# Exploring a nanobody's interface with a winged helix-turn-helix domain

The target is a winged helix-turn-helix domain from Prevotella.

Target sequence: MVEKKNVTKTTTKRTATKKACVKKAPVKVDLSSENVGFKAGDVYNALVAENRGLAVSEIAKTANISIEEAYLGIGWLLKEGKINSEDEKLVLA

Starting nanobody, numbered sequentially rather than by an antibody scheme: QVQLQESGGGLVQAGGSLRLSCAASGSFSRIYRMGWYRQAPGKQRELVAAINYRGIIEYANSVKGRFTISRDNAANTVYLQMNSLKPEDTAVYYCNVQVIFDDRTLDDYWGQGTQVTVSS

Predicted starting complex, target first:
Amino acid sequence: MVEKKNVTKTTTKRTATKKACVKKAPVKVDLSSENVGFKAGDVYNALVAENRGLAVSEIAKTANISIEEAYLGIGWLLKEGKINSEDEKLVLA
Amino acid sequence: QVQLQESGGGLVQAGGSLRLSCAASGSFSRIYRMGWYRQAPGKQRELVAAINYRGIIEYANSVKGRFTISRDNAANTVYLQMNSLKPEDTAVYYCNVQVIFDDRTLDDYWGQGTQVTVSS
């Protein structure tokens, strides 16, 4: 038996779903000193609000900023001397 | 330095309205947060309302639904519209501004205060 096909119409094929996450487009972080200063403010207020040492991930969540932004603010505050690093957490100085 | 110009206080009957304003000027890179605190005789100063650089607003529970904070970023000015005033709102209202300099984060500046008196 010879199988006949007219015209291939299907151009899209759904594959088995990948279990990996779907990557979003990269979010560019504003590296201006102005924005870094704002993120330092966000980090400082998160530490004040929780009044305990926070890991970087906890700071980012509390302040509702990205991990990248939290690191920028942390670097500023460490240089300024308003916070210290203790056991992989940040604490108010 | 930072200077704050407050206006808008006064005497009003219960149920009335007032609008406070506070303009910030001086040498600073950016304003992080602006807002209003109040202090009644014999009480501690308390937050009334504030708005930060992202537009996130805080209100004291006692003023929610009656007071509205807003800002004009171009004029570095914050406003507090106070409606449905009660005698319990009687206090000195202080403008507070948190600023960022090139080498310092979150310096606080305070106005001299404006009296708000709400009569029964």

All structures and effects described here are computed predictions, and real binding may differ.

## Step 1: Position 53

The first swap puts threonine in place of the binder's Tyr53, a CDR2 residue that lies against the target's Phe38 and Asp42 and hydrogen bonds to Lys39 and Asp42. Basically, the swap pushes predicted binding sharply downward, so the starting design remains the incumbent. The variant has no reliable placement on the target. Threonine keeps a hydroxyl, but probably holds it too close to the backbone to reach the same partners, and it has no ring to offer Phe38.

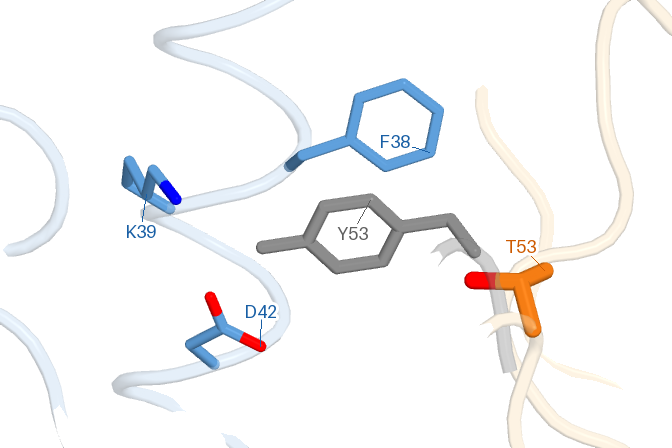
Threonine (orange) in place of the binder's Tyr53 (gray), with the target's Phe38, Lys39 and Asp42 in blue. Only one of the repeated predictions is pictured each time, with dashes for its possible hydrogen bonds; the text follows the consensus of the predictions, so the two can differ.

## Step 2: Positions 100 and 103

In CDR3, valine goes in place of Ile100, which rests on the target's Gly37 and Phe38, and arginine in place of Asp103, which grazes the target's Glu80. The binder bearing both swaps is predicted to stick less well than the incumbent. Val100 keeps Phe38 but loses Gly37, while Arg103 finds no lasting partner. Smaller rearrangements include the binder's Tyr32 meeting Phe38. The shorter valine may underfill its spot, though the arginine could share the blame.

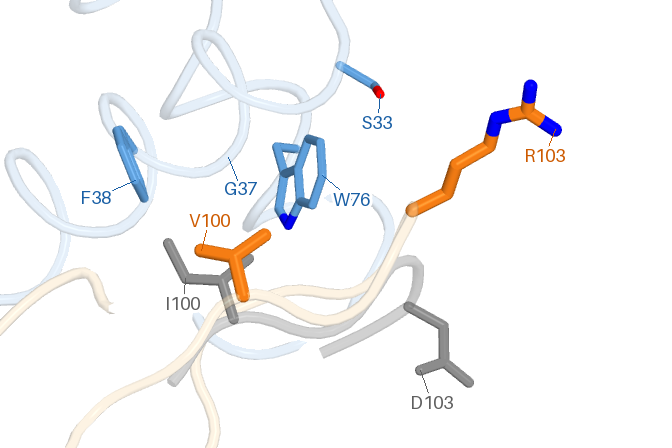
Valine in place of Ile100 and arginine in place of Asp103, with the target's Ser33, Gly37, Phe38 and Trp76.

## Step 3: Positions 53 and 101

Here isoleucine stands in place of Tyr53, the partner of the target's Phe38, Lys39 and Asp42, and arginine in place of Phe101, a CDR3 residue that only brushes the target's Trp76. Honestly, this mutant looks like a big step backward in the prediction. It settles into no convincing pose. Isoleucine cannot make the tyrosine's hydrogen bonds, a plausible cause, although Arg101 is not tested separately.

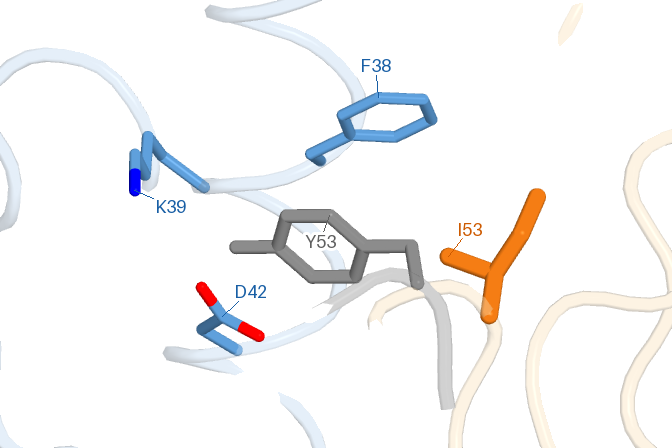
Isoleucine in place of Tyr53, with the target's Phe38, Lys39 and Asp42.

## Step 4: Positions 30 and 54

This step puts glutamate in place of Arg30 and asparagine in place of Arg54. In CDR1, Arg30 leans on the target's Phe38 and forms a salt bridge with Glu34. In CDR2, Arg54 pairs with the target's Asp42 and hydrogen bonds to the backbone of Ala63 and Asn64. Together the swaps drive expected binding steeply downward, and no dependable complex emerges. Charge is a reasonable suspect, since both acidic target residues lose a positive partner and Glu34 may now face another acid.

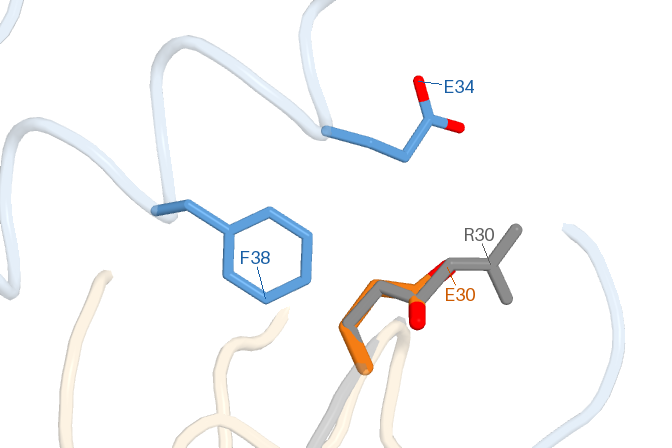
Glutamate in place of Arg30, with the target's Glu34 and Phe38.

## Step 5: Positions 32 and 108

Next comes tryptophan in place of Tyr32, with glutamate in place of Asp108. Tyr32, in CDR1, covers the target's Gly41 and Asp42 and hydrogen bonds to Asp42 and Asn45, whereas Asp108, in CDR3, has no regular contact. The binder bearing this pair is predicted to stick better than the incumbent and takes over with both swaps.

Trp32 spreads across Phe38, Gly41, Asp42 and Asn45, hydrogen bonding to Asp42 and the Phe38 backbone. Glycine leaves a helix surface open, so a broad ring may fit well here. Glu108 still has no steady partner, which makes tryptophan the likelier contributor without proving it.

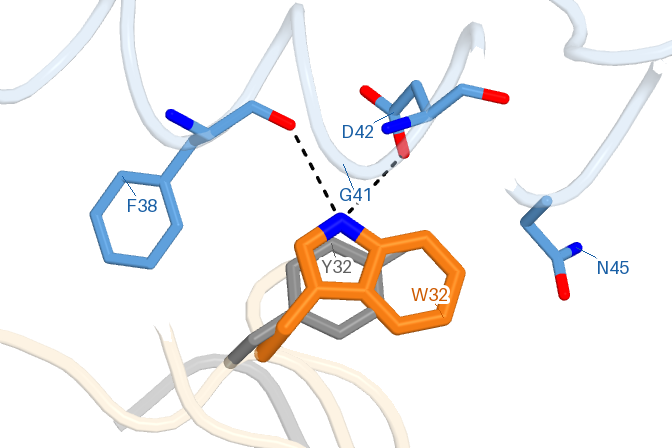
Tryptophan in place of Tyr32, with the target's Phe38, Gly41, Asp42 and Asn45.

## Step 6: Positions 53 and 105

Phenylalanine goes in place of Tyr53, removing the hydroxyl that reaches the target's Lys39 and Asp42, and leucine in place of Thr105. This CDR3 threonine nestles against the target's Ala40 and Leu77, hydrogen bonds to Trp76 and Glu80, and uses its backbone to bond with Glu80 and Lys82. The modelled mutant looks like a major setback, with no trustworthy pose. Each swap removes a hydrogen-bonding hydroxyl, and either loss could be responsible.

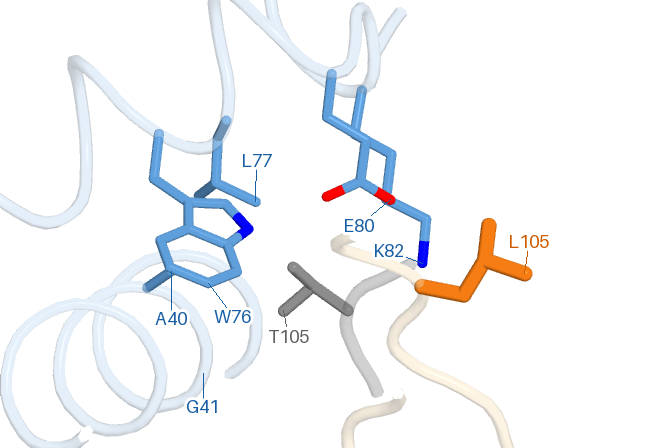
Leucine in place of Thr105, overlaid on the earlier design's pose, with the target's Ala40, Gly41, Trp76, Leu77, Glu80 and Lys82.

## Step 7: Positions 53 and 105

The same sites now receive methionine in place of Tyr53, beside the target's Phe38 and Asp42, and tyrosine in place of Thr105, beside its Ala40, Trp76 and Glu80. Basically, these swaps send predicted binding a long way down. Again the binder cannot be placed with confidence. Methionine lacks both ring and hydroxyl, and tyrosine may be too bulky for the threonine's niche.

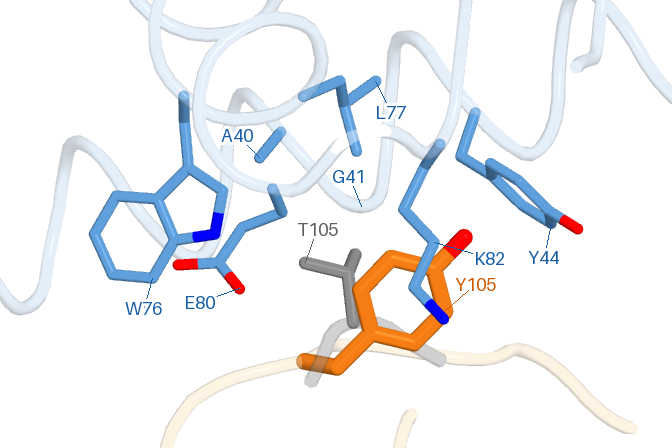
Tyrosine in place of Thr105, with the target's Ala40, Gly41, Tyr44, Trp76, Leu77, Glu80 and Lys82.

## Step 8: Position 30

The only swap is serine in place of Arg30. In the incumbent, this arginine touches the target's Phe38 but no longer shows its salt bridge to Glu34. The binder bearing serine is expected to hold on better, and becomes the incumbent. Ser30 keeps the Phe38 contact, and the binder's Ile100 now reaches the target's Trp76. A long, flexible side chain without a charged partner may cost more than it contributes, and trimming it perhaps lets the loops settle.

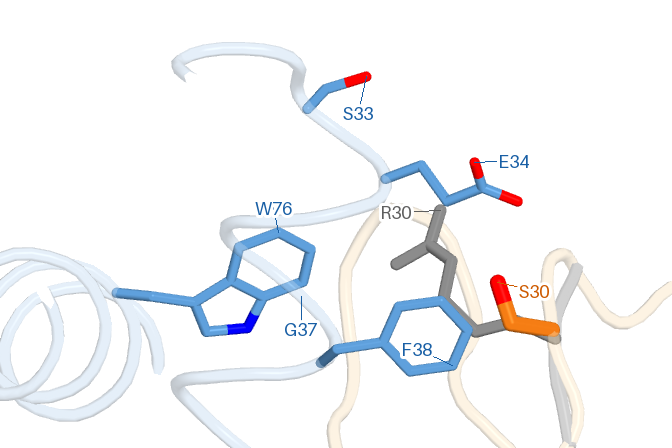
Serine in place of Arg30, with the target's Ser33, Glu34, Gly37, Phe38 and Trp76.

## Step 9: Positions 32 and 101

Tyrosine returns in place of Trp32, which spans the target's Phe38, Gly41, Asp42 and Asn45. Glycine goes in place of Phe101, which skims the target's Trp76. Honestly, this mutant looks like an improvement in the prediction, and both swaps carry forward.

Tyr32 lies on Phe38, Gly41 and Asp42, hydrogen bonding to the Asp42 side chain and the backbone of Gly41 and Asp42. Gly101 has no steady contact, but CDR3 rearranges. The binder's Gln98 bonds to Asn45, its Arg104 leans on Trp76, and its Thr105 gives up Ala40, Leu77 and the Trp76 bond while settling against Glu80. Glycine's flexibility may permit this shift. Since the swaps arrive together, the step does not show that tyrosine beats tryptophan.

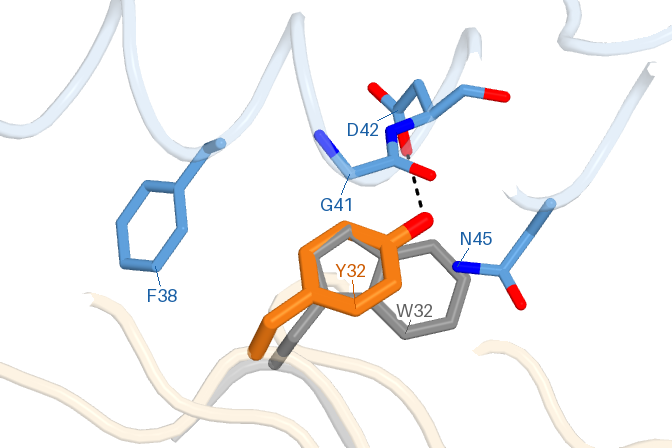
Tyrosine in place of Trp32, with the target's Phe38, Gly41, Asp42 and Asn45.

## Step 10: Positions 33 and 53

Tyrosine goes in place of Arg33, a CDR1 residue just within reach of the target's Asn45, and tryptophan in place of Tyr53, which bonds to its Lys39 and Asp42. The pair pushes computed binding far below the incumbent's. Tyr33 stays marginal. Trp53 contacts Phe38, Lys39 and Asp42 and keeps a hydrogen bond to Asp42, but not to Lys39, and the binder's Tyr32 loses its hydrogen bonds. One of the new rings may be nudging Tyr32 out of position.

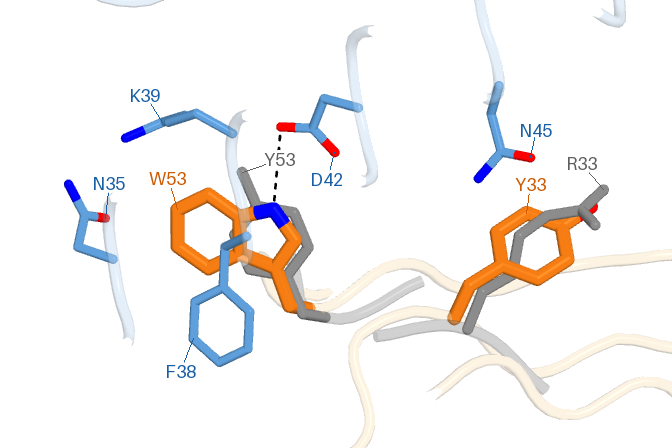
Tryptophan in place of Tyr53 and tyrosine in place of Arg33, with the target's Asn35, Phe38, Lys39, Asp42 and Asn45.

## Step 11: Positions 100 and 105

Threonine goes in place of Ile100, which now touches the target's Gly37, Phe38 and Trp76, and alanine in place of Thr105, which rests on its Glu80. The binder bearing these swaps is predicted to stick far worse than the incumbent. Thr100 retains only Gly37, while Ala105 meets Trp76 and bonds to Glu80 through its backbone. The binder's Arg104 leaves Trp76 and ends up near the like-charged Lys82 of the target. As with valine earlier, a smaller residue at 100 seems to fill this hydrophobic patch poorly, though neither is tested alone.

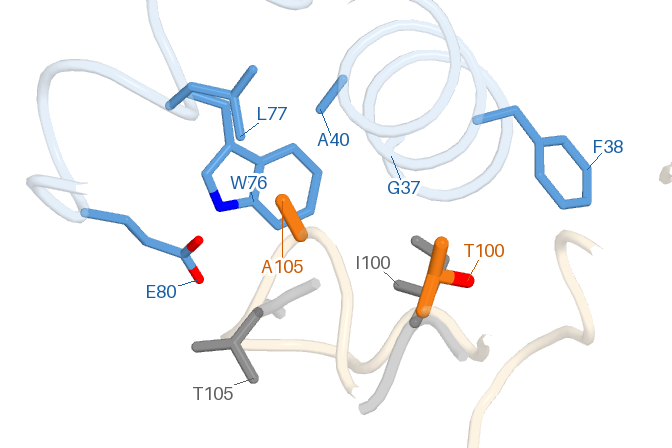
Alanine in place of Thr105 and threonine in place of Ile100, with the target's Gly37, Phe38, Ala40, Trp76, Leu77 and Glu80.

## Step 12: Positions 105 and 106

This step has serine in place of Thr105, next to the target's Glu80, and tyrosine in place of Leu106. That CDR3 leucine sits on the target's Gly41 and Tyr44, with backbone hydrogen bonds to Glu80 and Lys82. The mutant looks like a step backward in the model. Ser105 only grazes Trp76 and Glu80, whereas Tyr106 preserves the leucine's contacts and adds a hydrogen bond to Asn45. Losing threonine's methyl group may loosen the fit, but the contacts do not fully explain the decline.

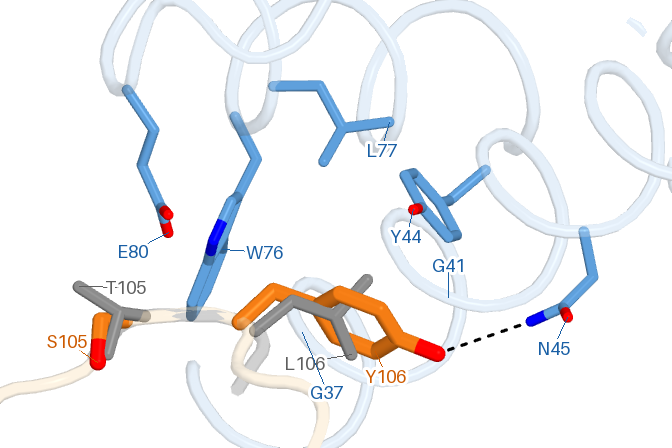
Tyrosine in place of Leu106 and serine in place of Thr105, with the target's Gly37, Gly41, Tyr44, Asn45, Trp76, Leu77 and Glu80.

## Step 13: Positions 52 and 53

In CDR2, serine goes in place of Asn52, which brushes the target's Asp42, and methionine in place of Tyr53, which engages its Phe38, Lys39 and Asp42. Basically, the swaps pull predicted binding sharply downward. No credible pose remains. Given how little Asn52 touches, the missing tyrosine is the likelier cause.

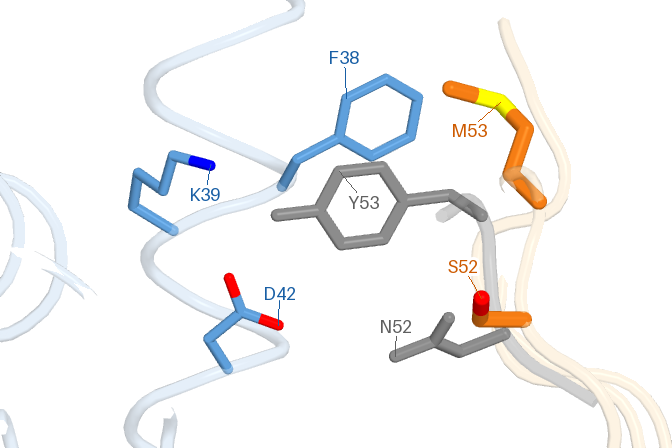
Methionine in place of Tyr53 and serine in place of Asn52, overlaid on the earlier design's pose, with the target's Phe38, Lys39 and Asp42.

## Step 14: Position 53

Phenylalanine in place of Tyr53, now on its own, removes only the hydroxyl that bonds to the target's Lys39 and Asp42. The binder bearing it is expected to stick much less well than the incumbent. The ring still meets Phe38 but loses Lys39 and Asp42. The binder's Arg54 also lets go of the target's Ala63 and Asn64 backbone and sits near the positive Lys39. The hydroxyl therefore appears both to grip the target and to help position CDR2.

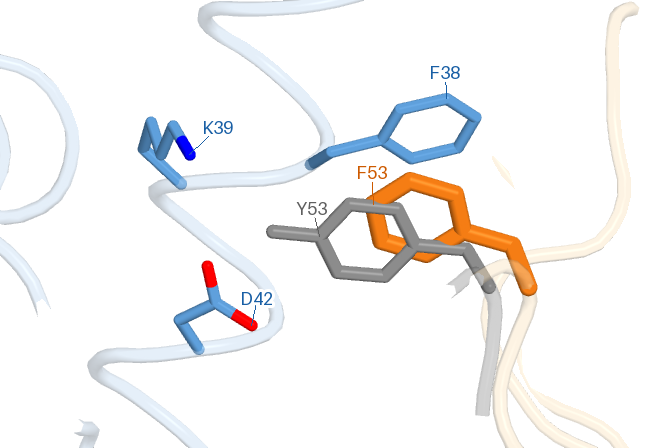
Phenylalanine in place of Tyr53, with the target's Phe38, Lys39 and Asp42.

## Step 15: Position 53

Now arginine stands in place of Tyr53, amid the target's Phe38, Lys39 and Asp42. Honestly, the mutant looks like a large step backward in the prediction. Although it could in principle pair with Asp42, Arg53 contacts only Phe38. The binder's Arg54 again lies near Lys39, and its Tyr32 loses the bond to the target's Gly41 backbone. Extra positive charge probably suits this spot poorly, whereas a neutral hydroxyl can serve lysine and aspartate at once.

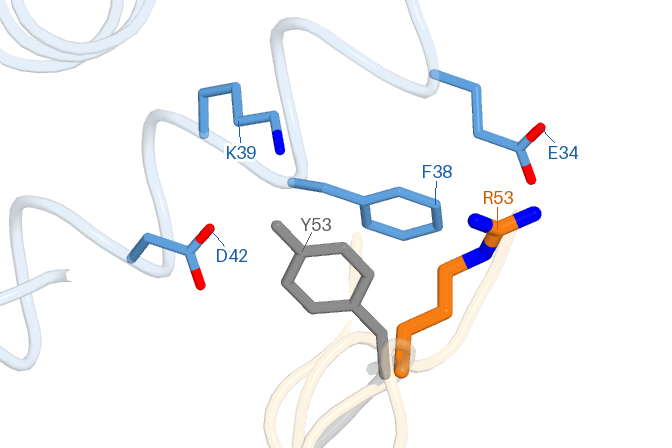
Arginine in place of Tyr53, with the target's Glu34, Phe38, Lys39 and Asp42.

## Step 16: Positions 30 and 53

Glutamate goes in place of Ser30, which lies against the target's Glu34 and Phe38, and methionine in place of Tyr53, the link to its Lys39 and Asp42. These swaps push modelled binding far downward and leave the pose undetermined. Losing the tyrosine could be enough, and repulsion between Glu30 and the target's Glu34 may add to it.

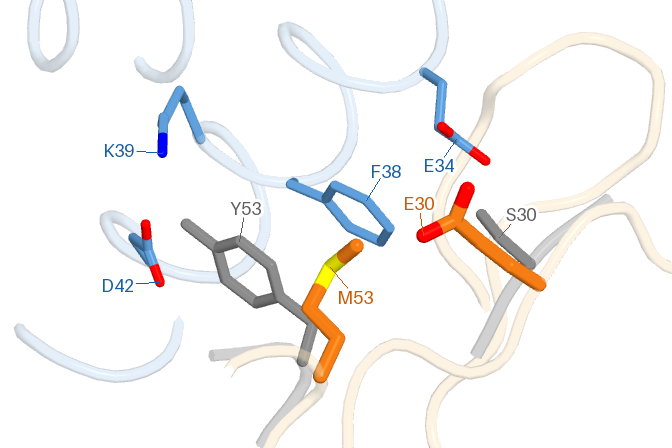
Methionine in place of Tyr53 and glutamate in place of Ser30, overlaid on the earlier design's pose, with the target's Glu34, Phe38, Lys39 and Asp42.

## The resulting design

The best design overall is the incumbent from step 9: QVQLQESGGGLVQAGGSLRLSCAASGSFSSIYRMGWYRQAPGKQRELVAAINYRGIIEYANSVKGRFTISRDNAANTVYLQMNSLKPEDTAVYYCNVQVIGDDRTLDEYWGQGTQVTVSS

It differs from the start by serine in place of Arg30, glycine in place of Phe101 and glutamate in place of Asp108, with position 32 back at tyrosine. It is predicted to bind far better than the starting nanobody, through a confidently modelled interface.

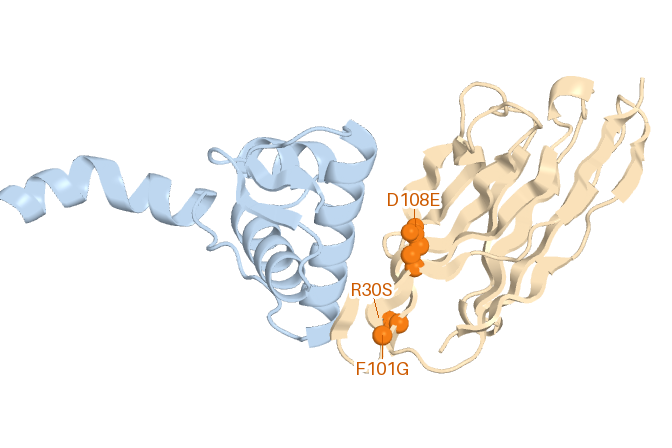
The final complex, with the target in pale blue, the binder in pale orange and the side chains that differ from the start as orange spheres.

## What this target wants

The predictions favor a binder that covers the target's helix from Gly37 to Asn45 and surrounds Asp42 with polar partners. The clearest preference is for tyrosine at binder position 53, with its ring on Phe38 and its hydroxyl between Lys39 and Asp42. Position 32 suits an aromatic that can hydrogen bond, either tyrosine or tryptophan. Arg54 supplies the salt bridge to Asp42, though it is never changed alone.

In CDR3, the models favor isoleucine at 100 against the target's Gly37, Phe38 and Trp76, threonine at 105 by Glu80, and leucine at 106 on Gly41 and Tyr44, with its backbone bonded to Glu80 and Lys82. These preferences rest on paired swaps and are less certain. The binder's Gln98 and Arg104 add contacts to Asn45 and Trp76. Serine is favored over arginine at 30, and glycine is accommodated at 101.

Above all, the predictions argue against replacing Tyr53, even with another aromatic. More tentatively, they discourage shrinking Ile100, changing Thr105, removing the charge of Arg54, or placing an acid at 30 beside the target's Glu34.